An antibody Fv against an archaeal RelE/StbE toxin

The starting design is an antibody Fv that sits across the helices and a neighbouring strand of its target, an archaeal RelE/StbE family mRNA interferase toxin. Every structure and binding outcome here is predicted by computer, and none is measured.

Target: MKYKIKTTKPFEKDFKNSNKNIREIAINKIEKLRNNPHSFKRLHGSLKGKYSLRVGEYRIVYAIDDDKKEVILYCLSHRKKVYERV

Starting design: VH: EVQLQQSGAELVKPGASVKLSCKASGYIGIFDAIHWVKQRPGRGLEWIGRITLRYGLTKYNEKFKSKATLTVDKPSSTAYMQLSSLTSEDSAVYYCARGGFFENGGILYWGQGTTLTVSS VL: QAVVTQESALTTSPGETVTLTCRSSTGIDLADVDVNWVQEKPDHLFTGLIGGTSNRVPGVPARFSGSLIGNKAALTITGAQTEDEAIYFCALQYDLRLVFGGGTKLTVL

The two are predicted to dock like this:
Amino acid sequence: MKYKIKTTKPFEKDFKNSNKNIREIAINKIEKLRNNPHSFKRLHGSLKGKYSLRVGEYRIVYAIDDDKKEVILYCLSHRKKVYERV
Amino acid sequence: EVQLQQSGAELVKPGASVKLSCKASGYIGIFDAIHWVKQRPGRGLEWIGRITLRYGLTKYNEKFKSKATLTVDKPSSTAYMQLSSLTSEDSAVYYCARGGFFENGGILYWGQGTTLTVSS
Amino acid sequence: QAVVTQESALTTSPGETVTLTCRSSTGIDLADVDVNWVQEKPDHLFTGLIGGTSNRVPGVPARFSGSLIGNKAALTITGAQTEDEAIYFCALQYDLRLVFGGGTKLTVL
């Protein structure tokens, strides 16, 4: 069963501010989250319980709610700044 | 209430181009897209491609990649499909259909269709 | 590219339960796609019925339901009505693409 994608205001702002190439990669990669969101990188430390999806030099930080079958997108950050964003 | 309003019927000559429109009303979500669909008698439905309304992100059926060009006017929430180098094979009814990719799924709302006749 | 197969025609009677099916001829696992069901009535009137495999579009009568049964998607009409006579298309949404089935003509006699 496929997961629903939920966005947050920070994610939507990041998506708006990204260039077209990054938006194209992001939308295709987000589709992969709907089938198997647990298969991507699990984050640790201050981001424990969240996951990271690679989008070029950027990362989508997301969480999974298995009870609701939802994936929540928190941000689209440059790879060097992921742990500076929450 | 979500509605899609398509442009009127077109009669065009072979070799010409035509631009069809589809105006969306109501709230536009971040991933809401317009899908374009071709219907010919006895040929069923063929997906041409889609374009997101807020960001103009496209995906095409490879069969139509050299035939169709999808654009959007973001302020008016109007999607366009240009069909080029028209032949009789392009005579059909063309639909736009709206749905999100990720939230509710589906091609939930359909326009009324635009009949295109390519006549020599 | 996937080939999507539907029954070409089915006949039912008012009050009966009828199930229309949709399958891929390739190895696509239908649990990994969104299945859409769309109704076409005369004069090219298209109405979305089901999105996301089982989610009924607001305003669609409760007699319409979508499900997966084995390796097939199913549209079930519980207590068919004469106005349900129409052509029903399924469309598989995967990899940000759509693929339509050939449509099922449902006759209600």

Numbering runs sequentially along each chain. Binder residues are marked heavy or light, and unmarked residues are the target's. Heavy I30, F31, Y55 and L57 surround the target's helical F15. Heavy F101 and F102 cover I27, with the latter also pairing backbones with strand residue I5. The light chain reaches K2 and the helix from I27 to N35. Each step mutates the template, the best design so far.

Problem: Heavy F102 pairs with I5 and touches I27, I30, E31 and R34, while light D95 grazes E31. What do heavy F102L and light D95N do?

Solution: Predicted affinity rises, and this becomes the template. Heavy L102 keeps only a side-chain contact with I5, but light N95 hydrogen-bonds to E31 and K32, and heavy F31 gains I30 and L73. Removing a negative charge near E31 may help, though neither mutation is tested alone.

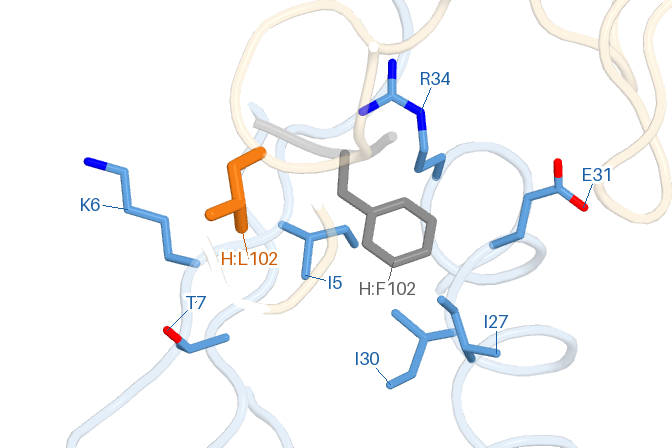
Heavy F102L near I5, I27 and R34, with the old side chain gray, the new one orange and target residues blue. These views use one predicted model apiece and draw its polar contacts as dashes; some don't hold up in repeat predictions, and the text doesn't count them.

Problem: Heavy I30 touches F11, E12 and F15, heavy L57 touches R23, and light L96 lies on I27, N28 and E31. How do heavy I30Y, heavy L57E and light L96K fare?

Solution: The modelled interaction gets much weaker. Heavy Y30 trades F11 for T7, heavy E57 has no stable partner, and light K96 retains only I27. Charged groups may be poor substitutes for the leucines.

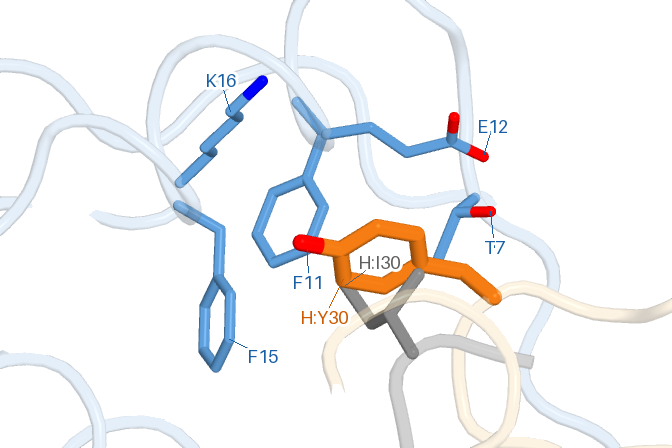
Heavy I30Y beside T7, F11, E12 and F15.

Problem: Heavy I30 and L57 still hold those contacts, and light D34 forms a salt bridge with R34. What follows from heavy I30T, heavy L57I and light D34T?

Solution: Predicted affinity falls. Heavy T30 hydrogen-bonds to E12 and heavy I57 adds F15 and E24, but light T34 cannot form the salt bridge. That loss, or heavy T30 leaving F11 and F15, could outweigh the gains.

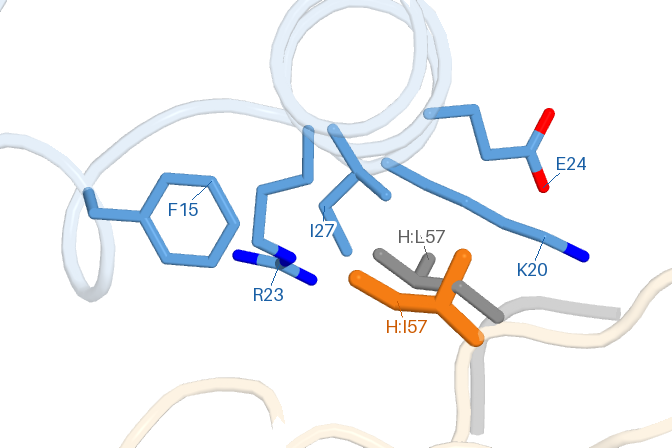
Heavy L57I beside F15, R23 and E24.

Problem: Heavy G105 skims R34, and light D32 has a backbone hydrogen bond with N35. Do heavy G105A and light D32N matter?

Solution: The modelled interaction is essentially unchanged, so the template stays. Both contacts persist, as is reasonable for a bond made through backbone and a residue at the fringe.

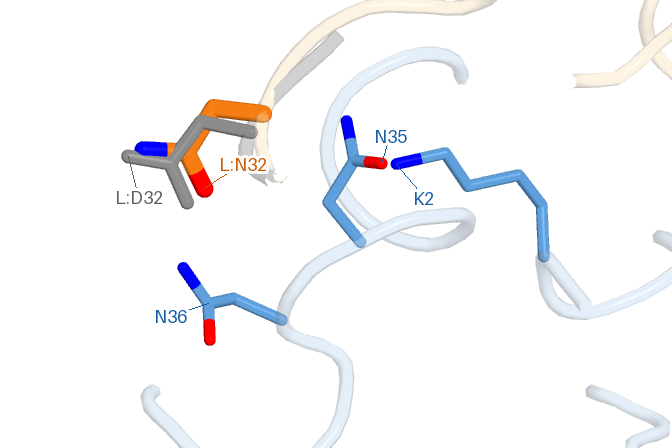
Light D32N near K2, N35 and N36.

Problem: Heavy Y55 rests against F15, K16 and R23. What happens when heavy Y55F removes its hydroxyl?

Solution: The modelled interaction gets weaker. Heavy F55 keeps the same partners, so its own contacts do not explain this. Elsewhere, heavy F31 loses I30 and L73, which may matter more.

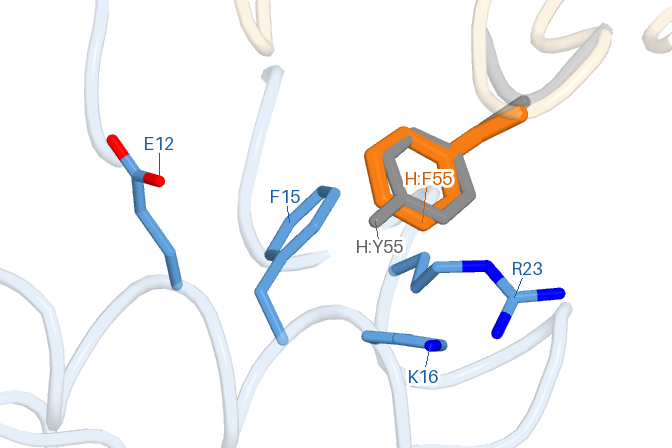
Heavy Y55F beside F15, K16 and R23.

Problem: Heavy N104 only brushes R34, and light D32 bonds to N35. What comes of heavy N104W with light D32W?

Solution: Predicted affinity holds about level, and neither is kept. Heavy W104 covers I27, I30, E31 and R34, and light W32 spreads over K32, N35 and N36. However, heavy F101 loses I27, E31 and its bond to R34, so one ring seems to displace another.

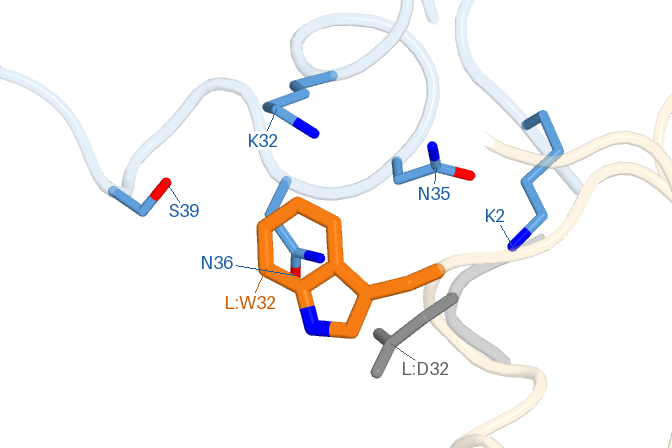
Light D32W beside K32, N35 and N36.

Problem: Heavy I30 lies on F11, E12 and F15, and light D32 bonds to N35. What about the smaller side chains of heavy I30A and light D32S?

Solution: Predicted affinity falls. Light S32 adds a backbone bond with K2, but heavy A30 hardly reaches the target, and heavy F31 loses F11, I30 and L73. Thinner hydrophobic packing is the likely cost.

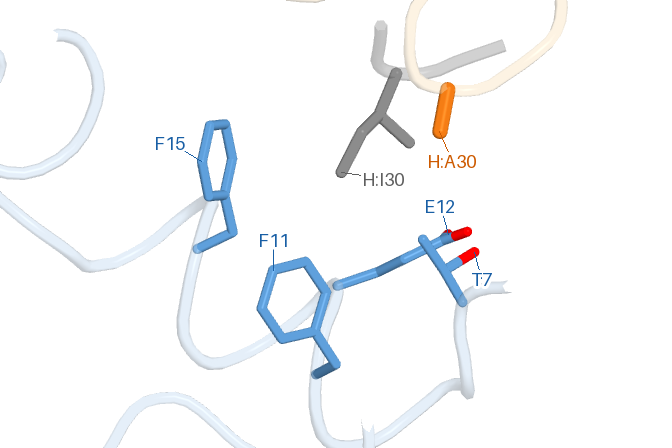
Heavy I30A near T7, F11, E12 and F15.

Problem: Heavy L57 touches R23, heavy L102 touches I5, and light D32 bonds to N35. Where do heavy L57F, heavy L102F and light D32I lead?

Solution: Predicted affinity falls sharply. Heavy F102 recovers the I5 pairing, heavy F57 moves to E24 and I27, and light I32 keeps N35. Meanwhile light N95 loses K32 and light L96 loses I27, but the contacts hardly explain so large a drop.

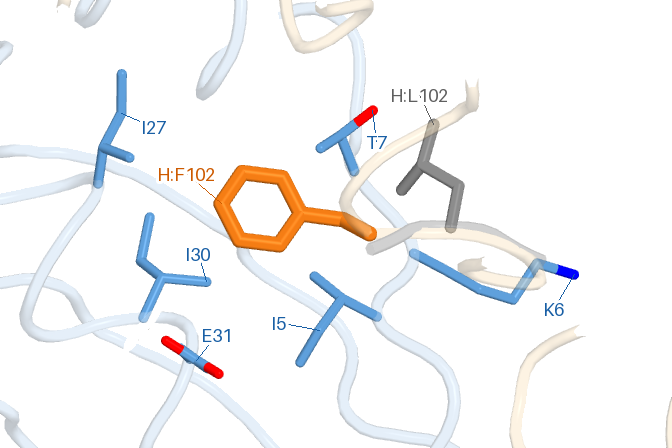
Heavy L102F beside I5, I27, I30 and E31.

Problem: Heavy I30 meets F11, E12 and F15, heavy Y55 meets F15, K16 and R23, and heavy L102 meets I5. How do heavy I30F, Y55F and L102Y work together?

Solution: The modelled interaction gets stronger, and all three enter the template. Heavy F30 spans T7, E12, F15 and K16, heavy F55 keeps F15 and K16, and heavy Y102 pairs backbones with I5 while leaning on R34. Since heavy Y55F was unfavorable alone, its partners probably either compensate for it or change its setting.

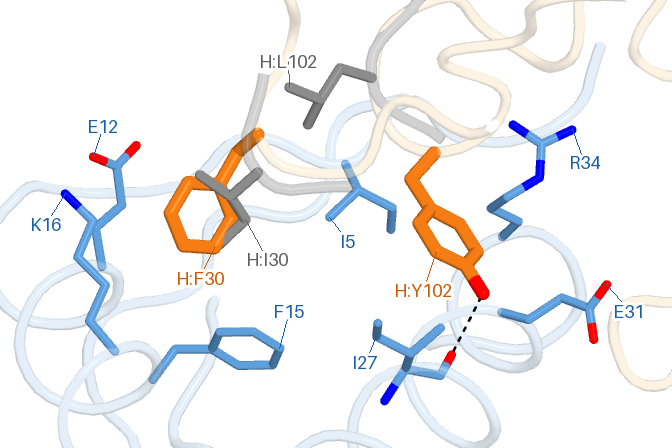
Heavy L102Y and I30F with I5, E12, F15, K16 and R34.

Problem: Heavy Y102 pairs with I5 and leans on R34. What does reverting it, heavy Y102L, do?

Solution: Predicted affinity falls. Heavy L102 shifts to I27 and E31 and bonds to R34 through backbone, abandoning I5. Tyrosine is thus preferred in this template, perhaps for how it seats the loop.

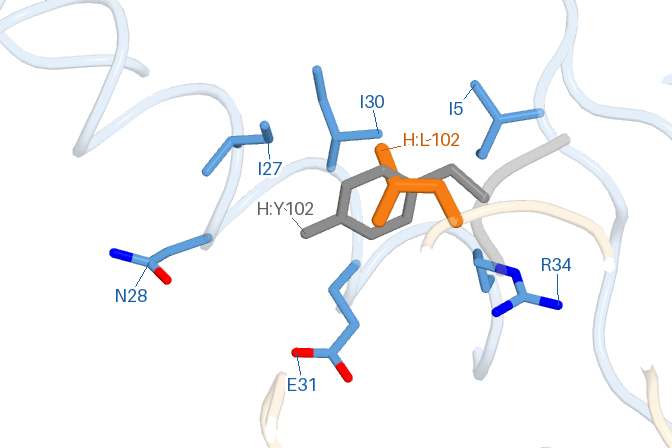
Heavy Y102L near I5, I27, E31 and R34.

Problem: Heavy G105 now has a backbone bond with R34, and light Y94 grazes E31. What is the effect of heavy G105F and light Y94W?

Solution: The modelled interaction gets weaker. Heavy F105 loses the bond and finds no lasting contact, while light W94 remains marginal. The extra bulk apparently adds no packing and may disturb the loop.

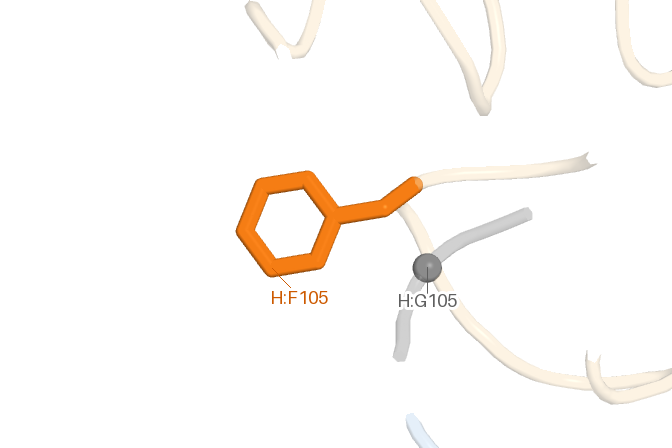
Heavy G105F, with the old binder overlaid on the new pose and no target residue close enough to draw.

Problem: Heavy Y102 still meets I5 and R34. What if heavy Y102F takes away just the hydroxyl?

Solution: Predicted affinity falls. Heavy F102 keeps the pairing and adds I27, I30 and E31, but heavy F31 loses T7, F11 and I30. The more hydrophobic ring may settle inward at that residue's expense.

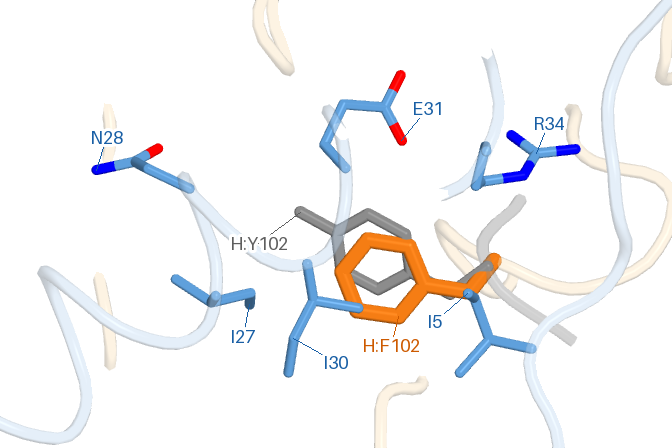
Heavy Y102F beside I5, I27, I30, E31 and R34.

Problem: Light A31 has a backbone hydrogen bond with K2. What does light A31D change?

Solution: Predicted affinity rises, and the template takes the mutation. The bond remains, while heavy Y102 swaps its I5 packing for a backbone bond with R34. An acid near lysine is plausibly favorable, although no new salt bridge appears.

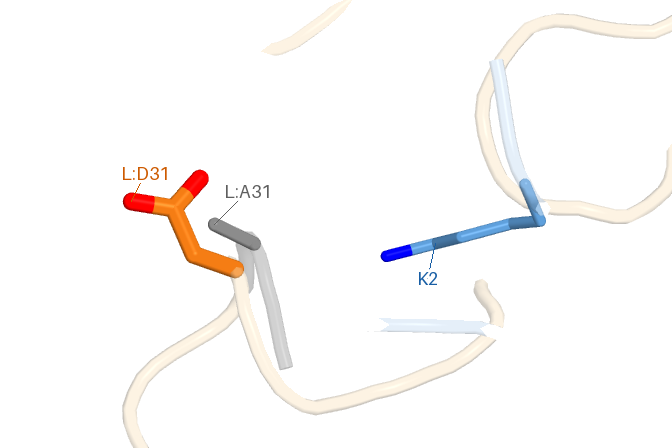
Light A31D beside K2.

Problem: Heavy F101 now pairs with I5, covers I27, I30 and E31, and bonds to R34. Heavy T52 skims I27, and heavy L57 touches R23. How do heavy T52E, L57F and F101M fare?

Solution: The modelled interaction gets weaker. Heavy F57 adds E24 and I27, but heavy E52 finds no partner and heavy M101 retains only I27. Losing the ring between strand and helix is the likeliest cause.

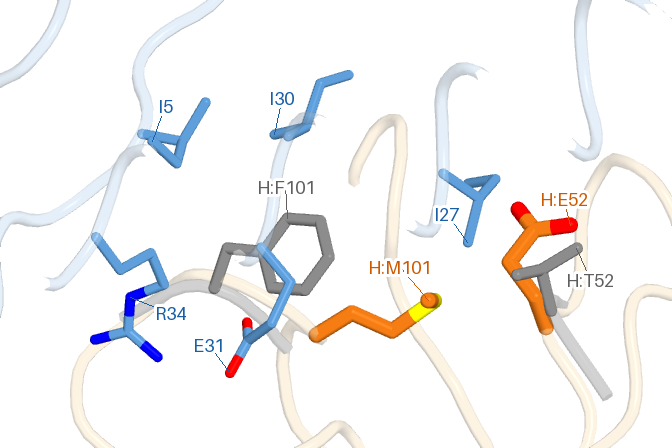
Heavy F101M and T52E near I5, I27, I30, E31 and R34.

Problem: Heavy R50 is in faint contact with I27, and light V33 has a backbone bond with K2. What results from heavy R50S and light V33I?

Solution: Predicted affinity falls. The pose shifts, heavy S50 is out of contact, light I33 loses the bond, and heavy F31 leaves F11, F15 and I30. Either original residue may help position the loops.

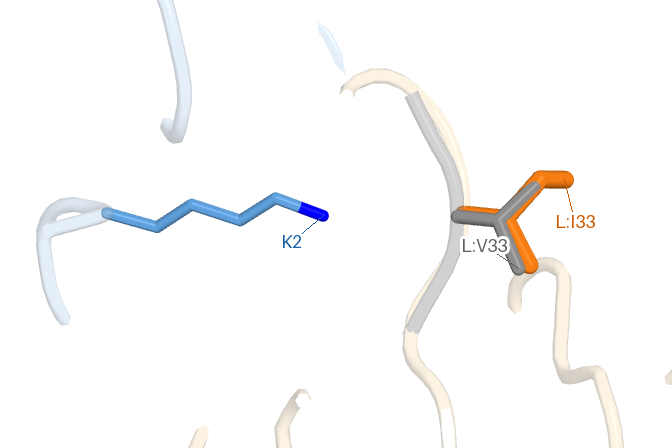
Light V33I beside K2, with the old binder overlaid on the new pose.

Problem: Heavy F31 nestles among T7, F11, F15, I27, I30 and L73. What does the added hydroxyl of heavy F31Y do?

Solution: The modelled interaction gets far weaker. Heavy Y31 loses F11, F15 and L73, and heavy F101 comes away from I5. This mostly nonpolar pocket probably offers the hydroxyl neither room nor a partner.

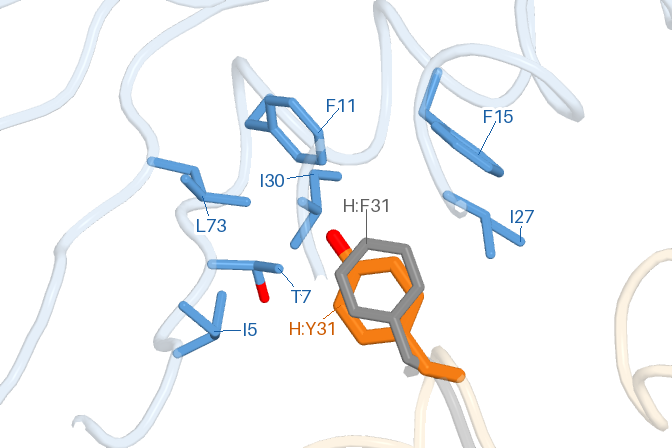
Heavy F31Y among T7, F11, F15, I27, I30 and L73.

Problem: Heavy F55 touches F15 and K16, heavy F101 spans I5 and the helix, and light N55 touches M1. What follows from heavy F55L, heavy F101K and light N55I?

Solution: Predicted affinity falls. Heavy L55 keeps its partners, while light I55 loses M1. Heavy K101 forms a salt bridge with E31 but sits near the like-charged R34 and gives up I5, I27 and I30, probably a poor exchange.

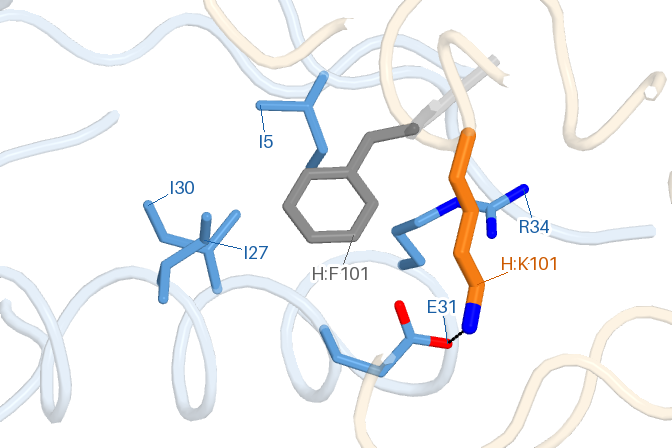
Heavy F101K near I5, I27, E31 and R34.

Problem: Light Q93 hydrogen-bonds to E31. How does light Q93Y compare?

Solution: The modelled interaction gets weaker. Light Y93 merely lies against E31, and light N95 and L96 lose their backbone bonds to it. The ring seems to disrupt the polar network around this glutamate.

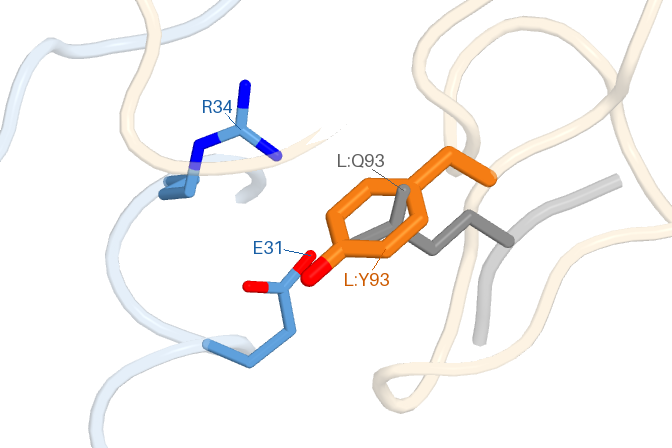
Light Q93Y near E31 and R34.

The best design is the template that took light A31D. It also carries heavy I30F, Y55F and F102Y and light D95N, and its predicted affinity is far above the start's, with a confidently modelled interface.

Final design: VH: EVQLQQSGAELVKPGASVKLSCKASGYIGFFDAIHWVKQRPGRGLEWIGRITLRFGLTKYNEKFKSKATLTVDKPSSTAYMQLSSLTSEDSAVYYCARGGFYENGGILYWGQGTTLTVSS VL: QAVVTQESALTTSPGETVTLTCRSSTGIDLDDVDVNWVQEKPDHLFTGLIGGTSNRVPGVPARFSGSLIGNKAALTITGAQTEDEAIYFCALQYNLRLVFGGGTKLTVL

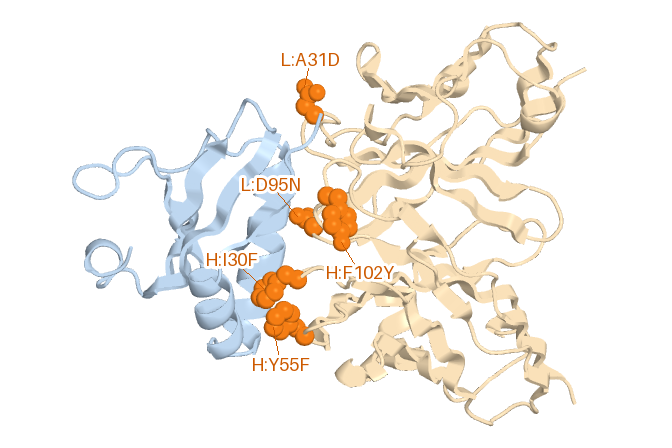
The final complex, with the target pale blue, the binder pale orange and side chains that differ from the start as orange spheres.

The predictions favor a hydrophobic center. Heavy F31 fills the pocket lined by F11, F15, I27, I30 and L73, and heavy F101 bridges strand residue I5 and the adjacent helix. Tyrosine is preferred to leucine or phenylalanine at heavy 102. Phenylalanines at heavy 30 and 55 cover F15, though their support comes only from a combined step.

Around that center, the models favor polar light-chain partners: D31 near K2, D34 against R34, and Q93 and N95 bonding to E31, with L96 covering I27. They argue against a hydroxyl at heavy 31 or a tyrosine at light 93 and, less directly, against shrinking heavy 30 or replacing heavy F101 or the contact leucines with charged residues. Extra bulk brings no predicted benefit when it displaces contacts already in place.